# Fitting a minibinder to a strand edge and its neighbouring helix

An exposed β-strand edge offers backbone hydrogen bonds, but water can satisfy those too. A binder must line up with the strand while covering nearby hydrophobic side chains and accommodating the charges around them. This site on an AsnC family transcriptional regulator from Cupriavidus poses that problem to a 70-residue minibinder.

Target sequence: MPLPTLQLALRLDRADVFGSLEWVLASARRTGLALRQLQVDSERGHMVNLCCEAPAADLLHLFVRRVGYGVEVEVVDAEFSDDVDMLLVGCVEVEAEAAHA

Starting binder: SNGIVTFIEPVDTDSKSPISLIKKFLKIIEPIVKKKGKTLTIIFIFSDDPNAKELSEDEMEKRVEETLNN

The predicted pose of the binder on its target:
């Protein structure tokens, strides 16, 4: 089974972009996430995009909650792989025909 | 728009934190970008590839300089 993932877009305080980013990444590590990708734009360096993996979806939700309490950080968008795909997979598998039963 | 530079780094393991690596990269890149007055999109990809290895500071700086000099 694929691990749960989070795609997270953040706006960091322009006054301390690198300090805020360092805090976010430290928070991800302490929460047990694996950072898979980080995108930063030098012109809009206060805007960052993360892709993280976790052994359990609860850790991803906990991480986003912690980041949301950050004074110098704003969560712009958070997309969790498990919130939508799990519902859709369940519906599809139930519809599968019992051709042998 | 401007340059895009992608750094493929070893995946974060229990022995090493990506925070110190990313901080080092950003400290190297910030003054170069500021001096040139251009923009750069930086993408770090953390790879499971056993051949993935950490770039030296000199290699990072050269790659950024080349991208911005286009």
């Amino acid at each position: 089974m694929p691990l749960p993932t989070l795609q997270l877009a953040l706006r960091l305080d322009r006054a301390d972009v690198f300090g805020s980013l360092e805090w976010v990444l430290a928070s991800a590590r302490r929460t047990g996430l694996a950072l898979r990708q980080l995108q930063v734009d030098s012109e809009r360096g206060h805007m960052v995009n993360l892709c993280c993996e976790a052994p359990a979806a609860d850790l991803l939700h906990l991480f986003v909650r912690r980041v949301g309490y950050g004074v110098e950080v704003e969560v712009v968008d958070a997309e969790f792989s498990d919130d939508v795909d799990m519902l859709l997979v369940g519906c599809v598998e139930v519809e599968a025909e019992a051709a042998h039963a | 728009s401007n340059g895009i530079v992608t750094f493929i780094e070893p995946v974060d393991t229990d022995s090493k934190s990506p925070i110190s690596l990313i901080k080092k990269f950003l400290k190297i890149i910030e003054p170069i970008v500021k001096k040139k007055g251009k923009t750069l999109t930086i993408i770090f990809i953390f790879s499971d590839d056993p051949n993935a290895k950490e770039l030296s500071e000199d290699e990072m700086e050269k790659r950024v300089e080349e991208t911005l000099n286009n």

Every structure and binding outcome here is computed from a model of the interface, and none is measured.

At the start, the binder's second strand and the loop before it pair with the target from Arg36 to Ser42. The binder's first helix lies against Phe18, Glu22 and Leu25 of a target helix. Each design is made from, and compared with, the best so far, called the template.

## The loops and the pairing strand

Can the Asp14Lys design out-bind the template? Prediction: no, it ties. This binder loop position makes no lasting target contact with either charge, which probably explains the indifference. Binder Phe46 loses its packing against target Gln37 at no evident cost.

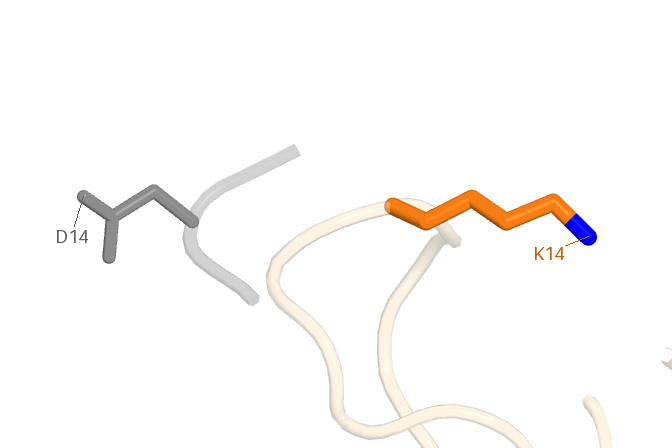
Asp14Lys is shown with the old side chain gray and the new one orange; target residues, blue in other close-ups, are too distant to appear. Dashes in these pictures mark polar contacts in a single prediction; only those that persist from model to model count as bonds in the text.

In which direction does Leu40Asn push binding? Prediction: sharply downward. Binder Leu40, in the loop before the strand, hydrogen-bonds through its backbone to target Ser42, whereas the asparagine design cannot be placed reliably. Asparagine has the same backbone, so leucine's hydrophobic side chain may be what holds the loop in position.

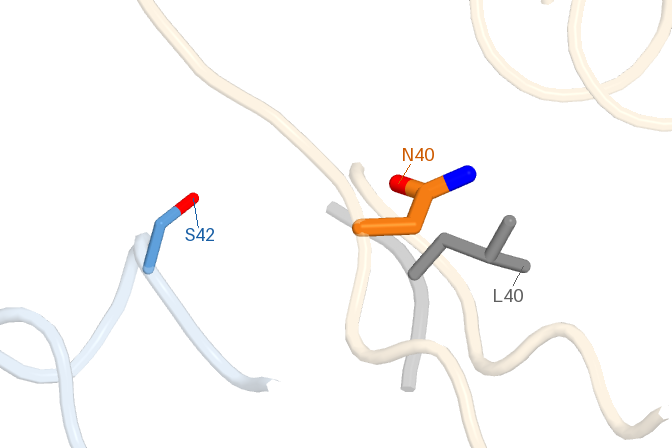
Leu40Asn is shown beside target Ser42.

Is Phe44Lys an improvement over the template? Prediction: no, it is a long step backward. Binder Phe44 pairs its backbone with target Leu38 and packs against that residue. With lysine, no convincing complex emerges, perhaps because a charge suits this stretch of strand poorly.

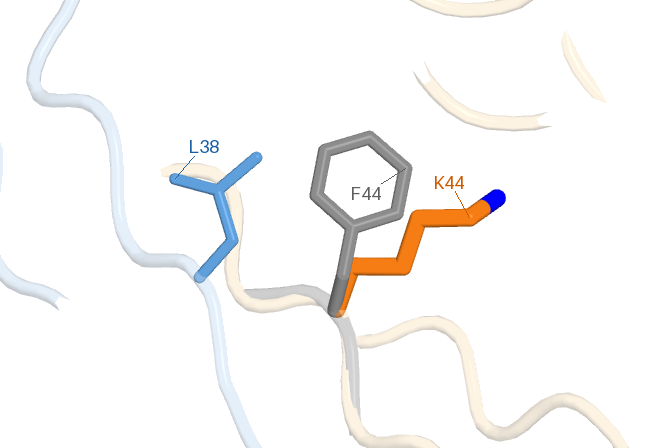
Phe44Lys is shown beside target Leu38.

How does Phe46Val affect the thermodynamic favourability of binding? Prediction: it falls steeply. Further along the strand, binder Phe46 rests against target Leu35, Arg36 and Gln37 and makes backbone hydrogen bonds with Arg36. Valine leaves the binding arrangement uncertain. It suits strands, but is probably too small to replace the ring.

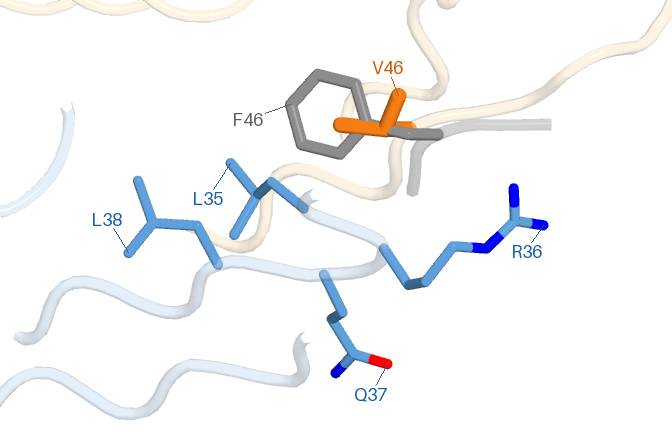
Phe46Val is shown with target Leu35, Arg36, Gln37 and Leu38.

Is binding better after Ile45Asp, or not? Prediction: not better, essentially unchanged. Both side chains at this strand position only graze target Arg36 and Gln37, and the new carboxylate gains no salt bridge to the arginine.

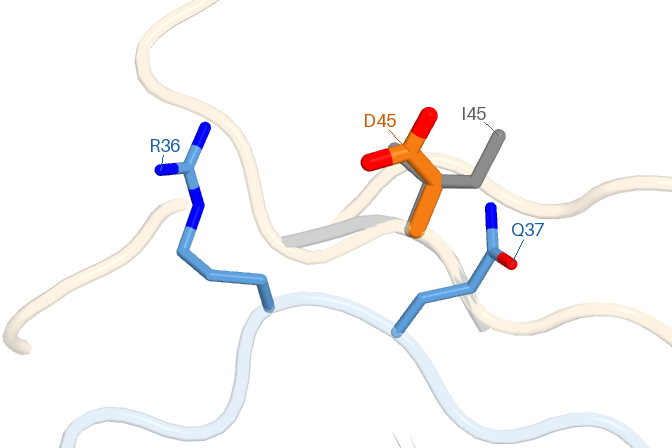
Ile45Asp is shown near target Arg36 and Gln37.

With Lys38Tyr, Thr39Asp and Phe46Glu together, is the complex more or less stable? Prediction: much less stable. In the template's loop, Lys38 brushes target Ser42 and Thr39 lies against target Glu43, while Phe46 covers target Leu35 through Gln37. The new design finds no dependable placement. Trading the ring for a charge is a plausible cause, but the three effects cannot be separated.

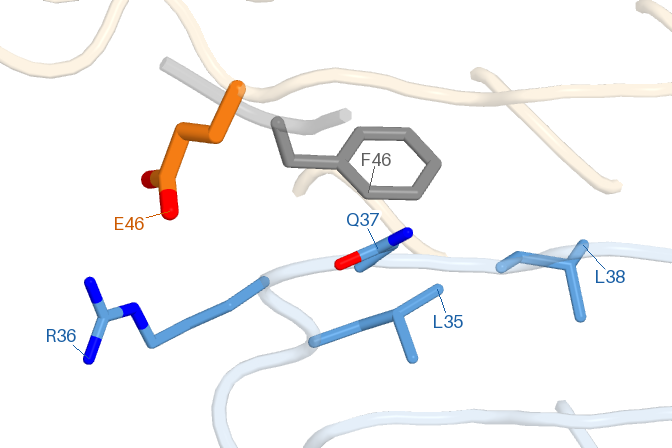
Phe46Glu is shown with target Leu35 through Leu38.

Can the Phe46Leu design out-bind the template? Prediction: no, it falls far short. Leucine is larger than valine and still hydrophobic, yet the ring's contacts with target Leu35 through Gln37 again give way to an uncertain complex. Phenylalanine's flat shape and reach seem to matter.

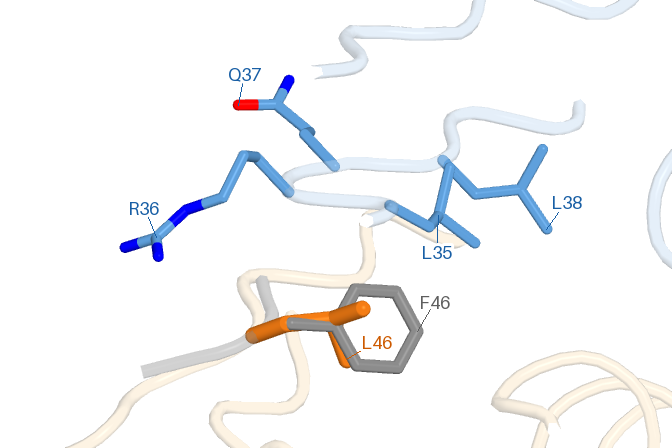
Phe46Leu is overlaid on the template's pose near target Leu35 through Leu38.

Which way does Phe44Leu move binding? Prediction: nowhere; it stays about level. Leucine keeps the backbone hydrogen bond with target Leu38 but gives up the packing. Set beside the lysine result, this suggests that hydrophobic character matters more here than the ring.

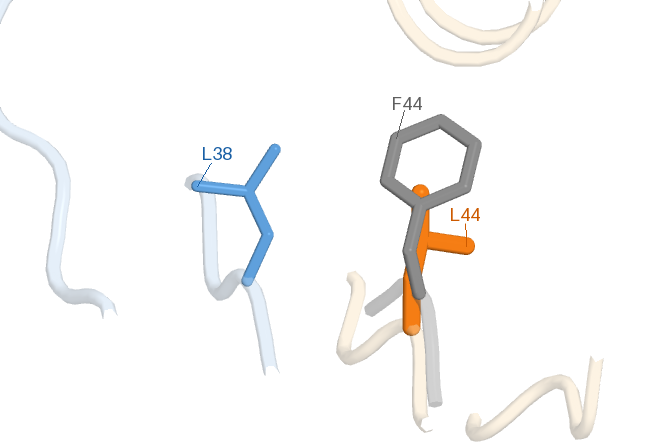
Phe44Leu is shown beside target Leu38.

## The helix face and the strand beside it

Does Lys16Glu improve on the template? Prediction: no, it is on par. Neither residue, near the start of the binder helix, holds a target contact, so the reversed charge probably has little to act on. Binder Phe46 slips off target Gln37. The starting binder remains the template.

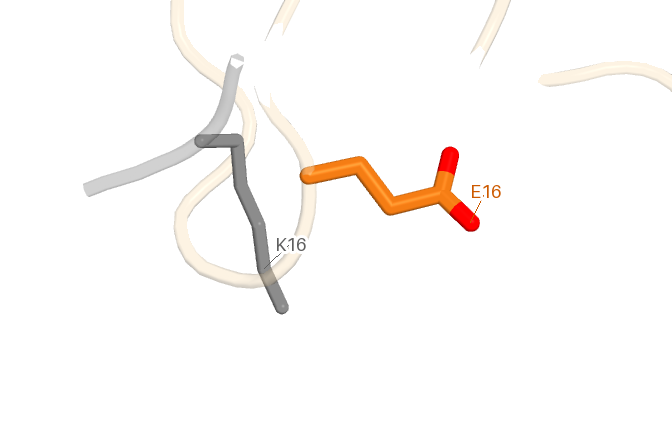
Lys16Glu is shown with no target residue close enough to draw.

How do Pro18Ile, Thr39Ser and Ile43Thr together affect the favourability of binding? Prediction: it rises greatly. In the binder helix, Pro18 only skims target Leu35, whereas Ile18 packs against target Leu25. Binder Ser39 preserves the loop's contact with target Glu43. On the strand, Thr43 keeps the packing against target Gln37 and Gln39 and adds a hydrogen bond to Gln39.

Elsewhere, binder Ile19 trades target Leu25 for Phe18, binder Lys23 loses its salt bridge to target Glu22, and binder Val33 draws away from target Ser42. Both the new hydrophobic contact and the new hydrogen bond could help, though no substitution is tested alone. All three are carried forward in the new template.

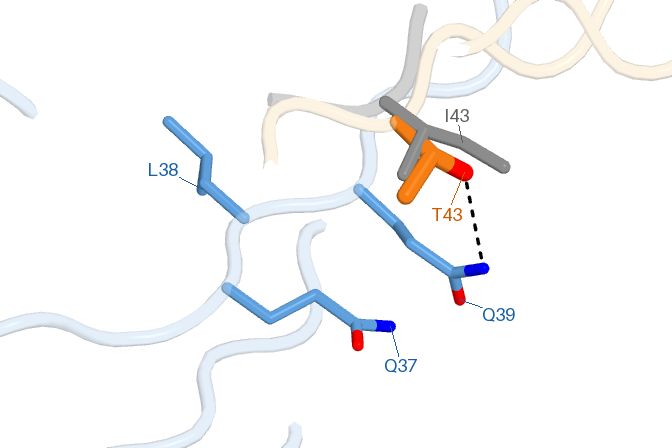
Ile43Thr is shown with target Gln37, Leu38 and Gln39.

Is binding better after Ile18Trp? Prediction: no, it is much worse. Tryptophan reaches beyond target Leu25 to Arg29 and Leu35, and the binder shifts. Its helix gains contacts with target Glu22 and Leu25, but its Ile19 leaves target Phe18 and Leu21, and its Thr13 loses a backbone hydrogen bond to target Arg29. The bulky ring appears to displace a better fit.

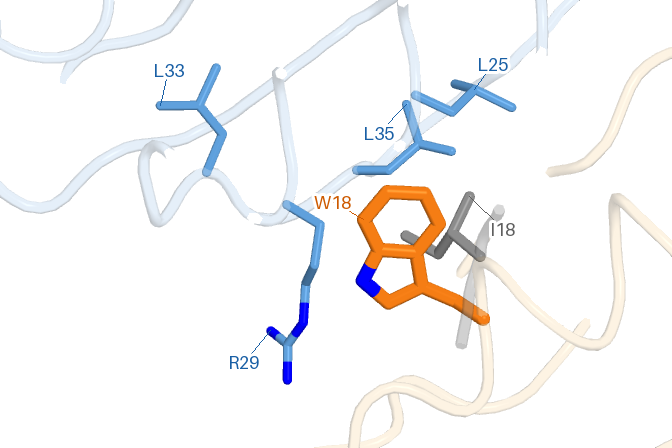
Ile18Trp is shown with target Leu25, Arg29, Leu33 and Leu35.

If Lys16Arg, Ile42Thr and Ile45Ser enter the binder, is the complex more or less stable? Prediction: less stable. In this template, Lys16 forms a salt bridge with target Glu22, which arginine retains. Binder Thr42 keeps the backbone bond to target Val40 and adds packing there, while position 45 still hardly meets the target. These contacts do not explain the decline.

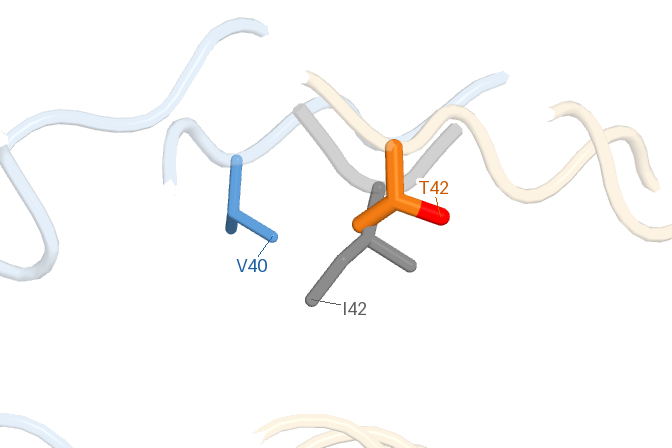
Ile42Thr is shown beside target Val40.

Can the Phe46Ser design bind more tightly than the template? Prediction: no, it trails far behind. Serine keeps the backbone bond and packing with target Arg36 but loses Leu35 and Gln37. Binder Phe44 gains packing against target Leu38, apparently too little to compensate. Strand pairing alone seems unable to replace the ring's coverage.

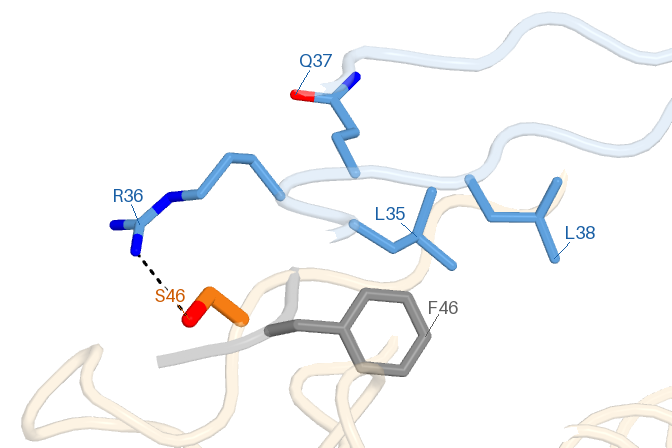
Phe46Ser is shown with target Leu35 through Leu38.

In which direction does Lys23Trp send binding? Prediction: downward. Both side chains at this helix position lie against target Phe18. Binder Ile22 now touches that ring too, while binder Thr43 loses packing with target Gln39. This exchange offers no clear reason for the loss.

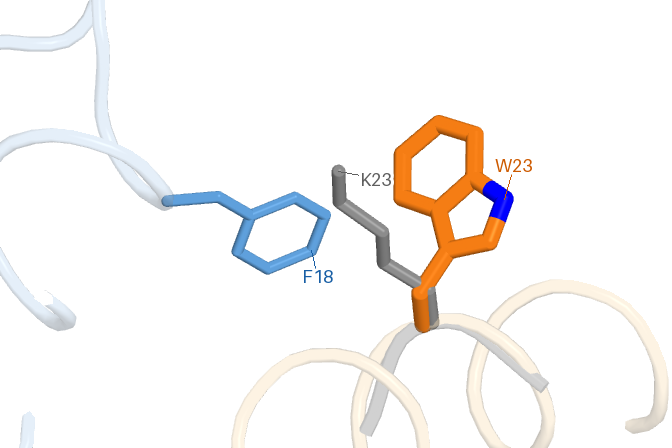
Lys23Trp is shown beside target Phe18.

Is the design with Lys16Met, Ile19Leu and Leu26Gln an improvement? Prediction: no, it is a large setback. Along the binder helix, Met16 loses the salt bridge to target Glu22. Leu19 keeps target Glu22 but releases Phe18 and Leu21, and Gln26 keeps target Phe18 but releases Ser42. Binder Lys23 also leaves Phe18.

New contacts from binder Ile18 to target Arg29, and from binder Ile22 to target Leu21 and Glu22, seem insufficient. Lost charge pairing and poorer hydrophobic coverage may share the blame.

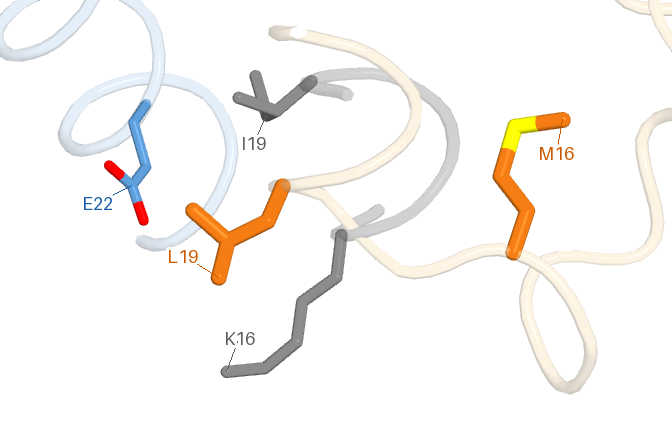
Ile19Leu and Lys16Met are shown with target Glu22.

What do Thr43Gly, Phe44Arg and Phe46Trp do to the favourability of binding? Prediction: it drops sharply. These template strand residues hydrogen-bond to target Gln39, Leu38 and Arg36, respectively, and after substitution the binder has no well-defined position. Glycine's flexibility, arginine's charge and tryptophan's bulk could each contribute.

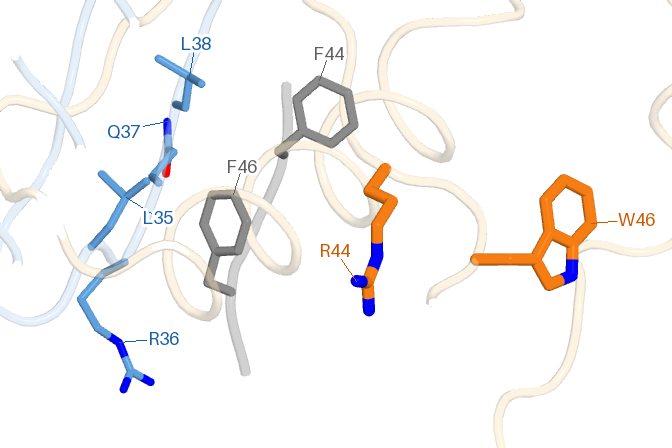
Phe46Trp and Phe44Arg are overlaid on the template's pose near target Leu35 through Leu38.

## The target loop and the adjoining strand

Is binding better after Val33Lys, or not? Prediction: better, yes. Late in the binder helix, Val33 scarcely reaches target Ser42. The longer lysine hydrogen-bonds to that residue's backbone, plausibly securing this edge of the interface. Binder Ile22 and Phe25 gain packing against target Val40 and Ser42, respectively, while binder Thr43 loses packing with target Gln39. Lys33 joins the template.

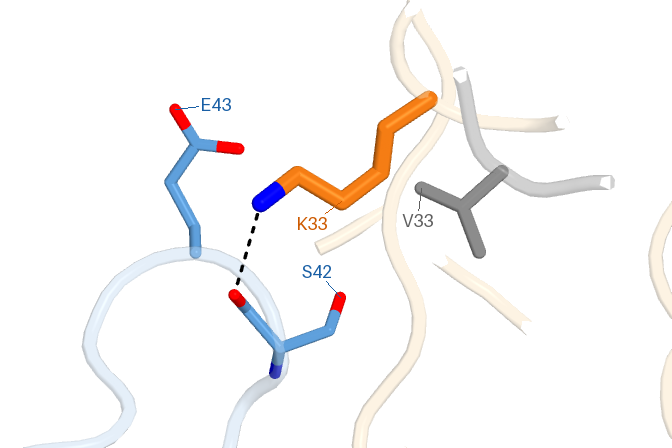
Val33Lys is shown with target Ser42 and Glu43.

Does Ile42Val make the complex more or less stable? Prediction: more stable. Both residues pair their backbone with target Val40 and pack against it, so the contacts leave the gain unexplained. Valine keeps the β-branching that suits a strand and, being smaller, may fit more easily. Val42 joins the template.

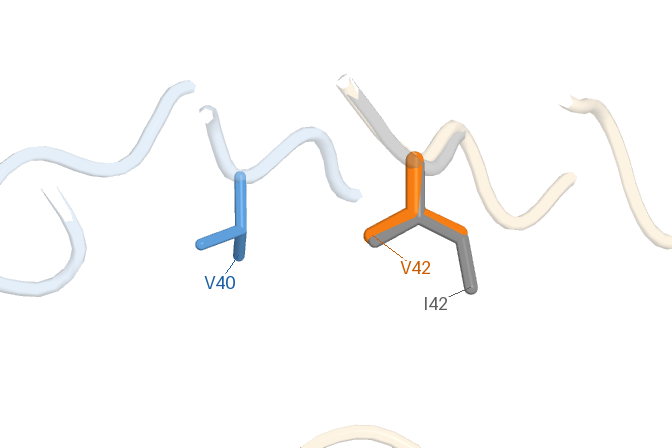
Ile42Val is shown beside target Val40.

Can the Phe44Asp design out-bind the template? Prediction: no, it falls far short. Binder Phe44 pairs with the backbone of target Leu38, but aspartate yields no trustworthy complex. As with lysine, a charge may unsettle the strand where leucine does not.

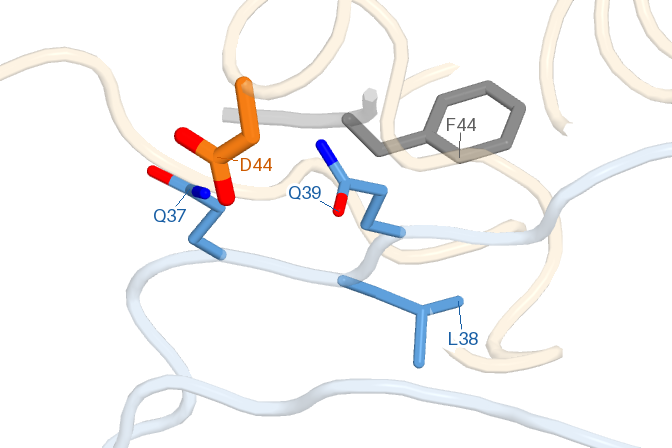
Phe44Asp is overlaid on the template's pose near target Gln37, Leu38 and Gln39.

## The whole interface

The best design carries Pro18Ile, Val33Lys, Thr39Ser, Ile42Val and Ile43Thr. Its interface is modelled with confidence, and it is predicted to bind far better than the starting binder.

Final binder: SNGIVTFIEPVDTDSKSIISLIKKFLKIIEPIKKKKGKSLTVTFIFSDDPNAKELSEDEMEKRVEETLNN

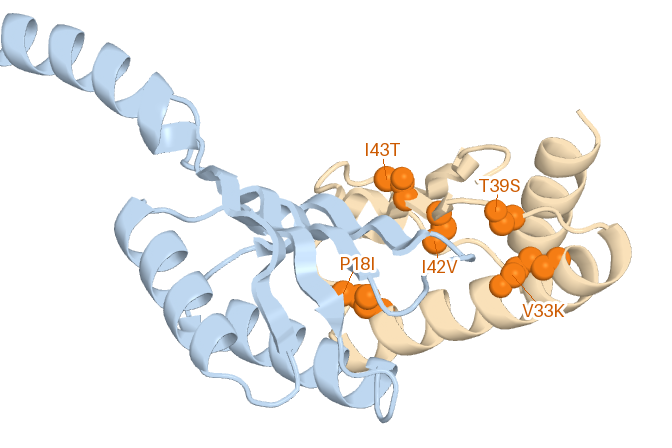
The final complex shows the target in pale blue and the binder in pale orange, with side chains that differ from the start as orange spheres.

The predictions favor a binder whose backbone at positions 40, 42, 44 and 46 pairs with target Ser42, Val40, Leu38 and Arg36. Along that run, they prefer leucine to asparagine at 40, valine to isoleucine at 42, a hydrophobic residue such as phenylalanine or leucine at 44, and phenylalanine at 46. Threonine at 43, favored as part of a combination, offers target Gln39 a polar partner.

On the binder helix, the favored arrangement places Ile18 against target Leu25, Ile19 and Leu26 over target Phe18, and Lys33 within reach of the backbone of target Ser42. The predictions argue against charge at binder position 44, smaller side chains at 46, and tryptophan at 18 or 23, even when the extra bulk brings new contacts.